# Interface mutations in an antibody Fv designed against a Nitrospina deaminase

The target was the reactive intermediate/imine deaminase from Nitrospina sp.

Target sequence: MEMVTGSIEIETEKVLQNLEAILMKDGLNLTHVIKTTVYLSDLGDFSKMNQVYEKFFADNRPARACVQVAALPKGAKVEIDAIAHS

Starting Fv, numbered sequentially along each chain: VH: QVQLVQSGAEVKKPGASVKVSCKASGYTFTDGLISWVRQAPGQGIEWMGWIEPDSDVTNYAQKVQGRVTMTTDRSTSTAYMDLRSLRSDDTAVYYCARRYYGDSGSDGLYEGMDVWGQGTTVTVSS VL: DVVMTQSPLSLPVTLGQPASISCRSSQSLVGYYARSALNWFQQRPGQSPRRLIYKVSDRASGVPDRFSGSGSGTDFTLKISRVEAEDVGFYYCMQGWLLDYTFGGGTKVEIK

The two are predicted to dock like this:
Amino acid sequence: MEMVTGSIEIETEKVLQNLEAILMKDGLNLTHVIKTTVYLSDLGDFSKMNQVYEKFFADNRPARACVQVAALPKGAKVEIDAIAHS
Amino acid sequence: QVQLVQSGAEVKKPGASVKVSCKASGYTFTDGLISWVRQAPGQGIEWMGWIEPDSDVTNYAQKVQGRVTMTTDRSTSTAYMDLRSLRSDDTAVYYCARRYYGDSGSDGLYEGMDVWGQGTTVTVSS
Amino acid sequence: DVVMTQSPLSLPVTLGQPASISCRSSQSLVGYYARSALNWFQQRPGQSPRRLIYKVSDRASGVPDRFSGSGSGTDFTLKISRVEAEDVGFYYCMQGWLLDYTFGGGTKVEIK
Repeated sequence: MEMVTGSIEIETEKVLQNLEAILMKDGLNLTHVIKTTVYLSDLGDFSKMNQVYEKFFADNRPARACVQVAALPKGAKVEIDAIAHS
Repeated sequence: QVQLVQSGAEVKKPGASVKVSCKASGYTFTDGLISWVRQAPGQGIEWMGWIEPDSDVTNYAQKVQGRVTMTTDRSTSTAYMDLRSLRSDDTAVYYCARRYYGDSGSDGLYEGMDVWGQGTTVTVSS
Repeated sequence: DVVMTQSPLSLPVTLGQPASISCRSSQSLVGYYARSALNWFQQRPGQSPRRLIYKVSDRASGVPDRFSGSGSGTDFTLKISRVEAEDVGFYYCMQGWLLDYTFGGGTKVEIK
């Protein structure tokens, strides 16, 4: 079992780097993302999450929803799903 | 002025432990990471791990996993690296370096180790 | 794990002439778009390393414009347009994919 720990900045960076890696395996990149959904365990983390998020989506700003959830797997602070197309 | 100031040189025997300190000033200590790296005589730089002061989360390089403990004291803005079971090939200069989160448009999350300590020489000899 | 390979290991240069240092990663870094994982450091004799370049090509504060970085994917280059005496020392690339840092082996720049 992998413990997901660290501040919201560390977790957001890892989530977005992993998302980019997944897209690149399919011949895509972050500019092909048209929609994201950000799940936070605590909406109080939004500002710090967004500072990291904006660096990854500086050149392309997909439609975004952000919601607070009761919990995330393994105690994570953030998860991000994306929809992309070419 | 952002600074990282490290503790003084250490001479140790094989099997002992060493604890190096790194005192930060001039920035918000909890807004980043402290990495520890080392440089053996005549060799390149090897990353040992980092700690995030805000969360106390650590990430250790595989080669030192199990022998290293990184901690912080937020009240003094000081990071510590404790390396146990010392061997002669642990002889090196040990550096701390920060990765600062920053704000939008500054040196940020895409780069590491923007400020370095002065280094701490650890010599392990019988 | 990502391996960073630098070349050359030693680079004797004439003052005022250009220098070029190569860094190659064993796998593509953070995707071509992000490029955020690639940094360059300078270590002058007897000193701590200092950051020169981040995000492949962005100069750190106080770094002269004779230093430039470029590259993408697996191949990255640090250039010094006109080498000065103060540029003597070691140069290292570093990647930080998923916050697991790896340094290149280093390149010694010296005046011939």

All structures and effects reported here were computed by structure prediction, not measured.

## CDR-H2, CDR-H3 and CDR-L1

Variant 1 combined heavy S55K, V57I, G108S and L109F, and the predicted result was a loss of binding. Heavy Ser55 and Val57 had rested on the target's Thr5–Gly6 loop, while heavy Gly108 grazed target Lys55 and heavy Leu109 lay against target Val52 and Lys55. Larger side chains may have crowded these sites, but no reliable pose emerged to show it.

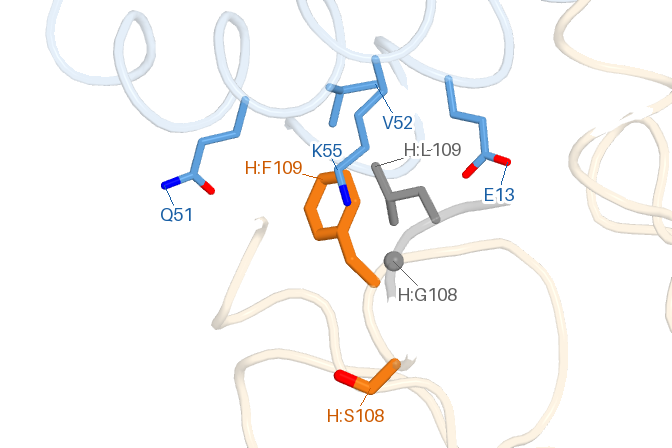
Heavy L109F and G108S, overlaid on the parent pose near target Glu13, Gln51, Val52 and Lys55, with old side chains gray, new ones orange and target residues blue. Each close-up shows one of several predicted models, with close polar atoms joined by dashes; some don't hold up in repeat predictions, and the text doesn't count them.

Variant 2, light V30H, made no appreciable difference to predicted complex formation. Valine had only brushed target Glu20 and Met24, whereas histidine settled against Met24. Changes elsewhere may have offset this: heavy Asp54 approached the like-charged target Glu9, and heavy Tyr110 lost its hydrogen bond to the target Lys55 backbone.

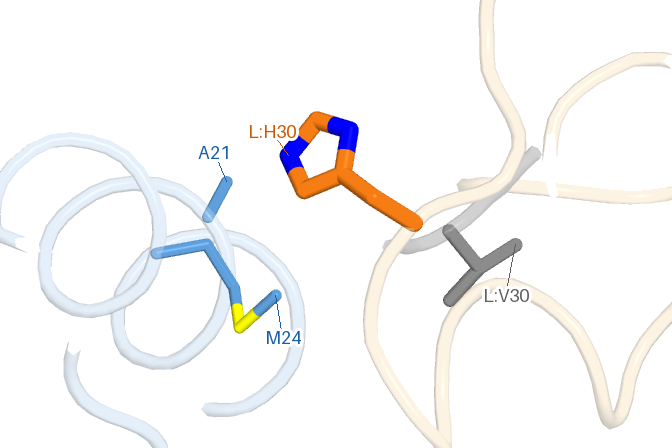
Light V30H near target Ala21 and Met24, with the parent overlaid on the new pose.

Compared with the parent sequence (the best design so far, still the starting Fv), variant 3, carrying heavy L109P, showed little change in predicted affinity. Proline gave up leucine's packing against target Val52 and scarcely reached Lys55, while light Tyr33 gained a hydrogen bond to target Gln17. The leucine contacts therefore seemed replaceable.

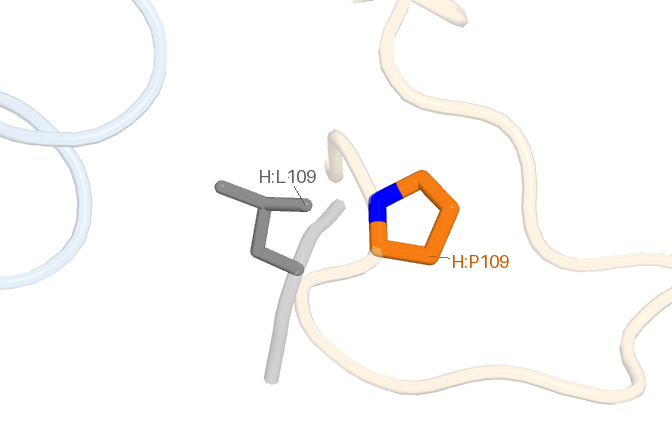
Heavy L109P, with the parent overlaid on the new pose and no target residue near enough to draw.

With light S28R applied in variant 4, binding was predicted to be maintained. Neither serine nor the longer, positively charged arginine made a lasting contact with the target.

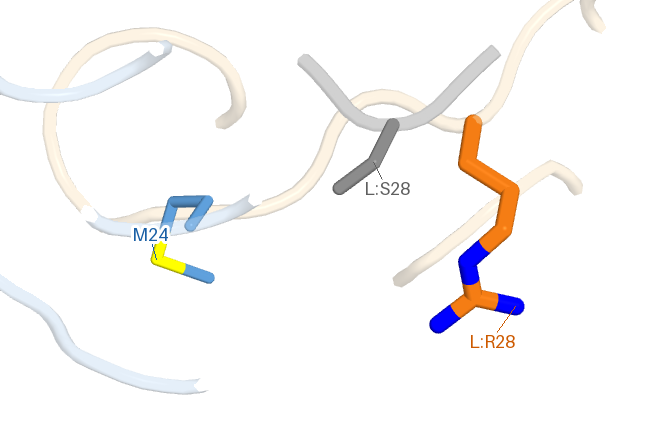
Light S28R, shown with target Met24.

## Contacts around target Ile10, Gln17 and Phe56

In the model, heavy L33I, V57R and Y101N with light L98N left variant 5 far worse at binding. Heavy Leu33 and Tyr101 had both touched target Ile10, heavy Val57 had covered target Thr5 and Gly6, and light Leu98 had packed and hydrogen-bonded with target Gln17. Several packing contacts were probably disturbed together, but the pose was uncertain and no single mutation could be blamed.

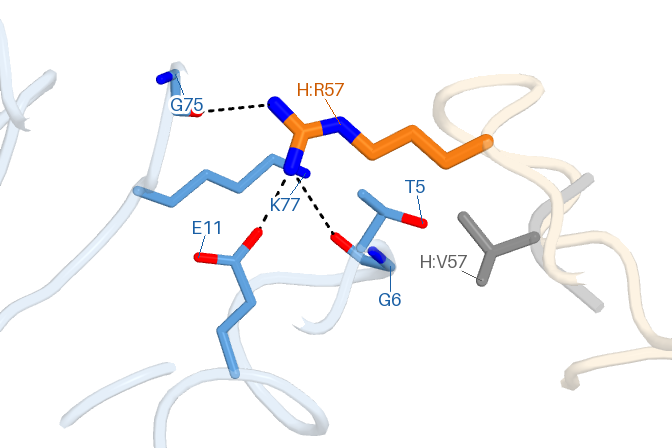
Heavy V57R among target Thr5, Gly6, Glu11, Gly75 and Lys77.

When the binder took on light Y33I and G96D in variant 6, the expected result was weaker binding. Light Tyr33 had leaned on target Phe56, whereas light Gly96 had no stable contact. Loss of aromatic packing and the introduction of a charged side chain were both plausible causes, with no dependable pose to separate them.

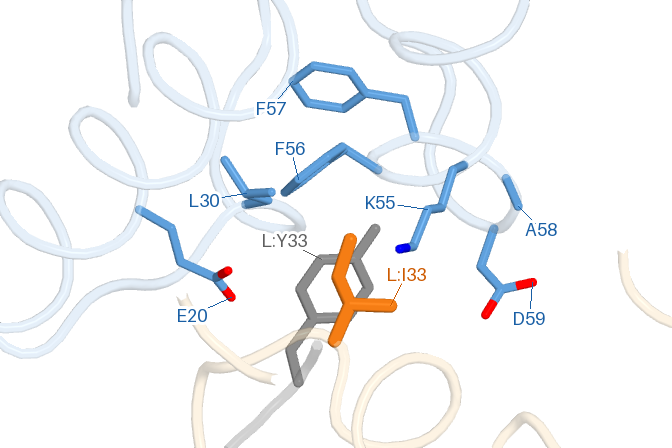
Light Y33I near target Glu20, Leu30, Lys55 and Phe56.

For heavy L33D alone, in variant 7, the computed consequence was a loss in complex formation. Leucine had packed against target Ile10. Although the variant could not be placed reliably, a carboxylate would presumably be costly to strip of water beside that nonpolar side chain.

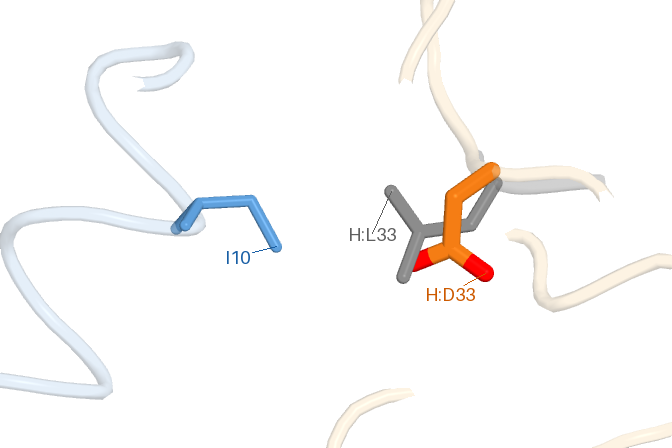
Heavy L33D beside target Ile10.

Relative to the parent sequence, variant 8, carrying light W97G, had about the same predicted affinity. Tryptophan had lain across target Gln17 and Ala21, and glycine instead formed a backbone hydrogen bond to Gln17. That bond may have compensated for the missing ring.

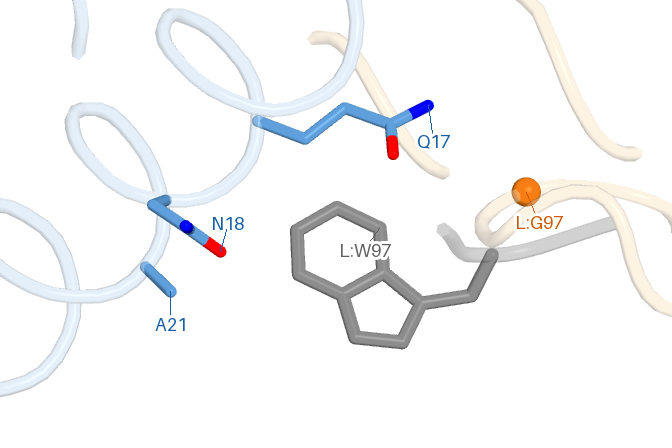
Light W97G with target Gln17, Asn18 and Ala21.

With heavy E52D applied in variant 9, modelled binding was reduced. Glutamate had hydrogen-bonded to both the backbone and side chain of target Ser7 and packed against Ser7 and Ile10, despite the nearby negative charge of target Glu9. No clear pose was obtained, but aspartate has the same charge and one less methylene, which suggested that reach mattered.

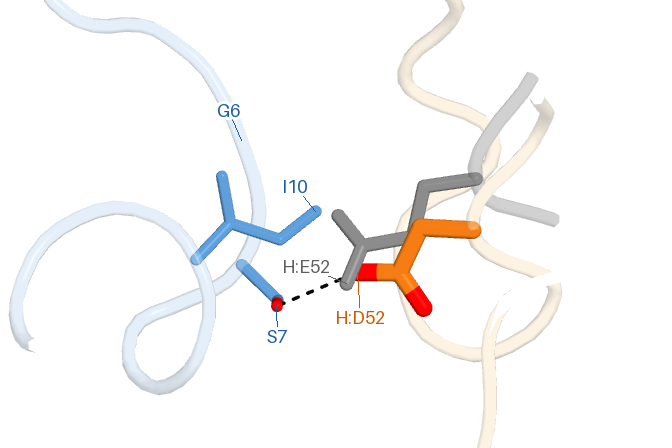
Heavy E52D beside target Gly6, Ser7 and Ile10.

In the model, heavy Y110A with light W97F appeared to leave variant 10 no better or worse at binding. Alanine lost tyrosine's packing on target Lys55 and its hydrogen bonds to the Lys55 and Phe56 backbone, while phenylalanine only skimmed target Gln17. The contacts did not explain why these losses were tolerated.

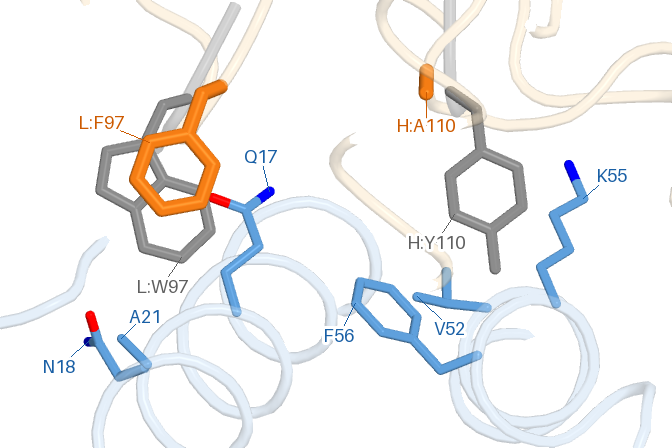
Heavy Y110A and light W97F with target Gln17, Ala21, Lys55 and Phe56.

Variant 11 introduced heavy E52D and G108S with light Y32S and D58S, and the predicted result was a large loss of binding. Neither light residue had steadily touched the target, and heavy Gly108 hardly had. The shortened acid probably contributed again, but without a trustworthy pose the larger drop remained unexplained. The starting Fv was still the parent sequence.

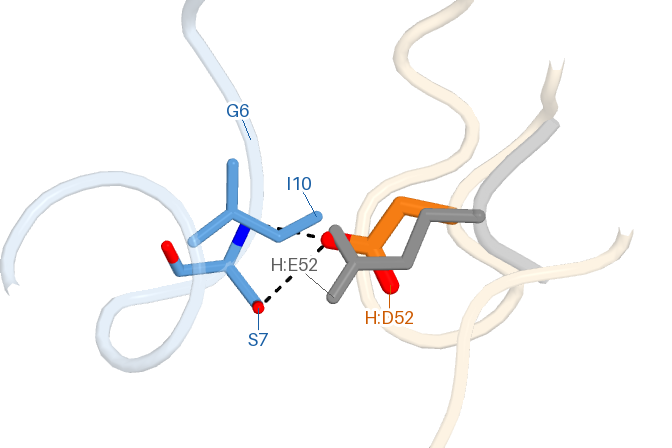
Heavy E52D in variant 11, with target Gly6, Ser7 and Ile10.

## The target's Thr5–Ser7 loop and adjoining helix

Variant 12 carried heavy V57E and E111Y with light Y32G and D100S, and its computed consequence was a gain in complex formation. Heavy Glu57 kept valine's packing on target Thr5 and Gly6, adding a hydrogen bond to Thr5 and a salt bridge to target Lys14. Light Gly32 made a new backbone hydrogen bond to target Glu20, while the other two positions had no steady contact before or after. The new polar bonds offered a likely explanation, although no mutation was tested alone. All four were carried forward.

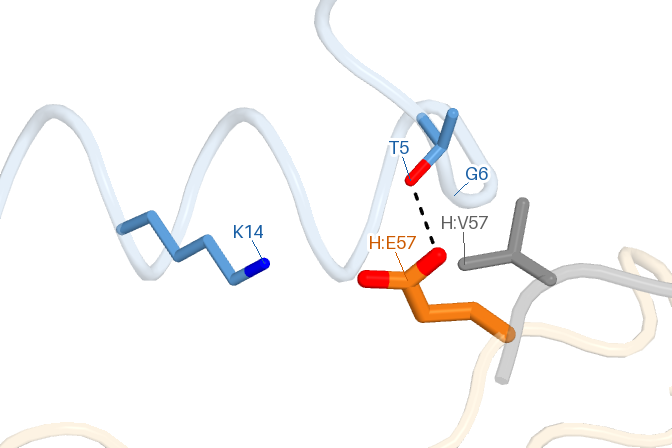
Heavy V57E with target Thr5, Gly6 and Lys14.

Compared with this new parent sequence, variant 13, carrying light V30F and R35D, showed essentially unchanged predicted affinity. Phenylalanine spread over target Glu20, Ala21 and Met24, where valine had only grazed Met24. The added packing may have been cancelled out, as light Asp35 edged up to the like-charged target Glu13 and heavy Tyr101 left target Ile10. Neither mutation was kept.

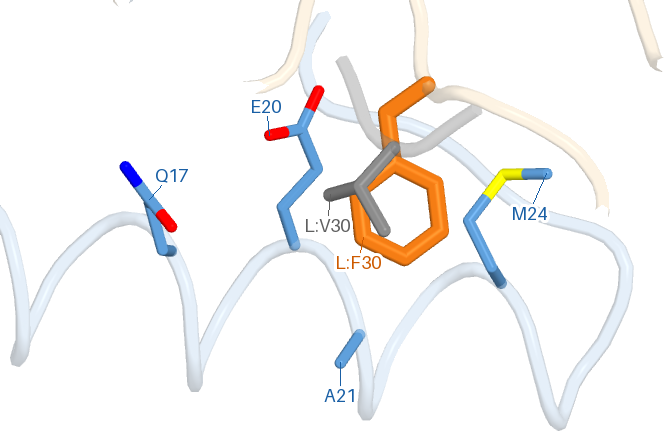
Light V30F with target Gln17, Glu20, Ala21 and Met24.

With heavy L33T and light R35Y applied in variant 14, binding was predicted to be enhanced. Threonine touched target Ile10 more lightly than leucine had, and light position 35 still made no steady contact, but light Trp97 gained packing against target Ala21. The benefit may thus have been indirect. Tolerance of threonine also suggested that the earlier heavy L33D had suffered from its charge more than from lost packing. Both mutations entered the parent sequence.

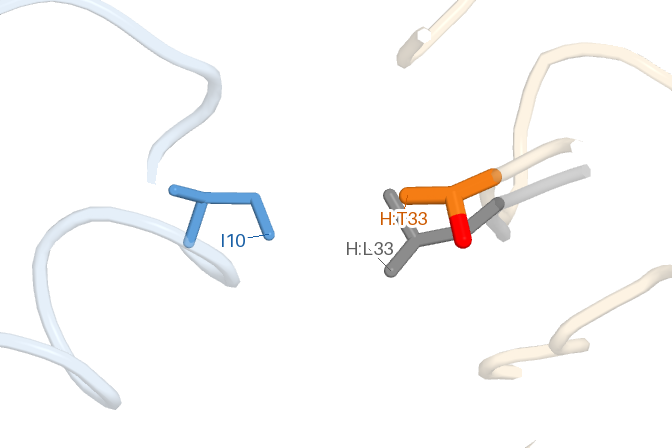
Heavy L33T beside target Ile10.

In the model, heavy E52P with light L98E left variant 15 much worse at binding, and it was discarded. Proline could not supply glutamate's hydrogen bonds to target Ser7, and light Glu98 put a charge where leucine had packed against target Gln17. Either could have been responsible, and the complex had no well-defined pose.

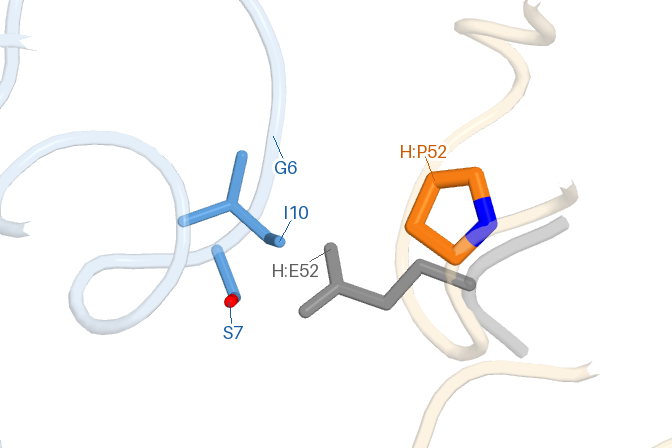
Heavy E52P, overlaid on the parent pose near target Gly6, Ser7 and Ile10.

## Loops facing target Lys55 and Phe56

When the binder again took on heavy L109P, in variant 16, the predicted result was improved binding. Leucine's contacts with target Gln51, Val52 and Lys55 disappeared, but neighboring heavy Tyr110 gained a hydrogen bond to target Glu13. Proline may have restrained the loop in a shape that allowed this bond. No such bond had appeared in variant 3, so the effect seemed to depend on the intervening mutations. The proline was retained.

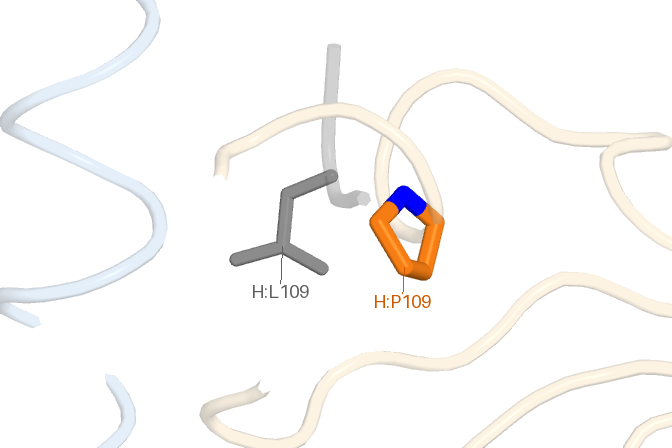
Heavy L109P, with the parent superimposed on the new pose and no target residue within drawing range.

Against the updated parent sequence, variant 17, carrying light Y33F, showed similar predicted affinity and was not adopted. Phenylalanine preserved the packing on target Gln17 and Phe56 and the backbone hydrogen bond to target Glu20, so the hydroxyl appeared unnecessary. Heavy Tyr101 also picked up contact with target Ile10.

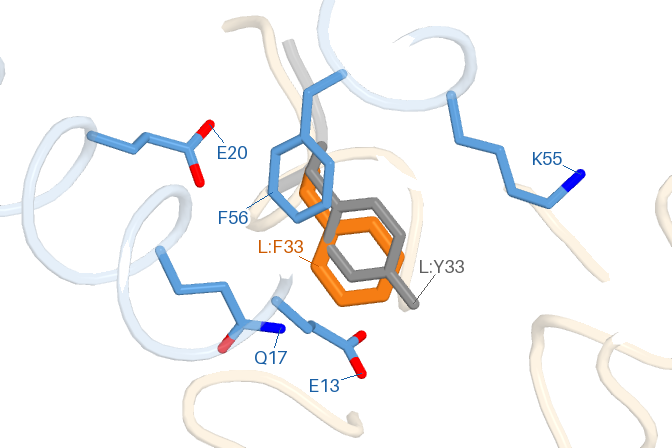
Light Y33F among target Glu13, Gln17, Glu20, Lys55 and Phe56.

With heavy D107N and Y110L applied in variant 18, binding was expected to be reduced. Neutral asparagine lost aspartate's salt bridge and packing with target Lys55. Leucine lay against target Val52 and Lys55 but could not reproduce tyrosine's hydrogen bond to target Glu13. Nonpolar packing apparently did not make up for these polar contacts, whose separate contributions were unresolved.

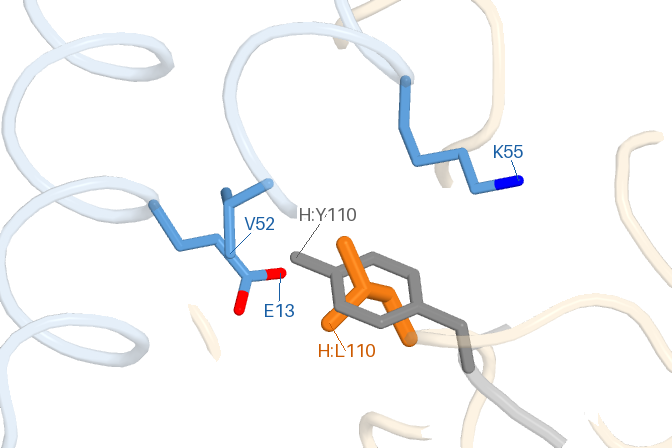
Heavy Y110L with target Glu13, Val52 and Lys55.

## The interface as a whole

Variant 16 was the best design overall, with a confidently modelled interface and far better predicted binding than the starting Fv. It carried heavy L33T, V57E, L109P and E111Y, and light Y32G, R35Y and D100S.

Final sequence: VH: QVQLVQSGAEVKKPGASVKVSCKASGYTFTDGTISWVRQAPGQGIEWMGWIEPDSDETNYAQKVQGRVTMTTDRSTSTAYMDLRSLRSDDTAVYYCARRYYGDSGSDGPYYGMDVWGQGTTVTVSS VL: DVVMTQSPLSLPVTLGQPASISCRSSQSLVGGYAYSALNWFQQRPGQSPRRLIYKVSDRASGVPDRFSGSGSGTDFTLKISRVEAEDVGFYYCMQGWLLSYTFGGGTKVEIK

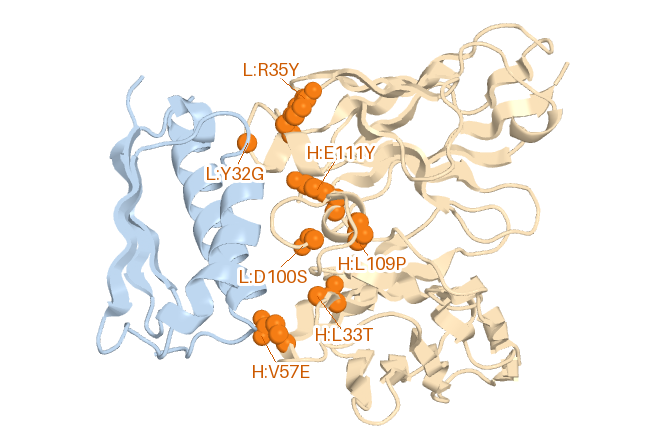
The final complex, with the target pale blue, the binder pale orange and side chains that differ from the start as orange spheres.

The predictions favored well-placed polar groups on the heavy chain: a full-length glutamate at 52 for target Ser7, acids at 57 and 107 for target Lys14 and Lys55, and Arg99 and Tyr110 facing target Glu13. In the later background, they also preferred proline at heavy 109.

The favored design paired these with nonpolar packing. Heavy Trp50 and light Leu99 covered target Ile10, light Leu98 lay on target Gln17, and either tyrosine or phenylalanine at light 33 met target Phe56. The backbone of light residues 33 and 34 hydrogen-bonded to target Glu20. Extra bulk at light 30 brought no evident benefit, and light Trp97 was dispensable in the starting background.

The predictions argued against shortening heavy Glu52 or placing an acid at heavy 33, beside target Ile10. Less certainly, because the mutations came in combinations, they also disfavored polar replacements for light Leu98, removal of the ring at light 33, and joint loss of the polar contacts of heavy Asp107 and Tyr110.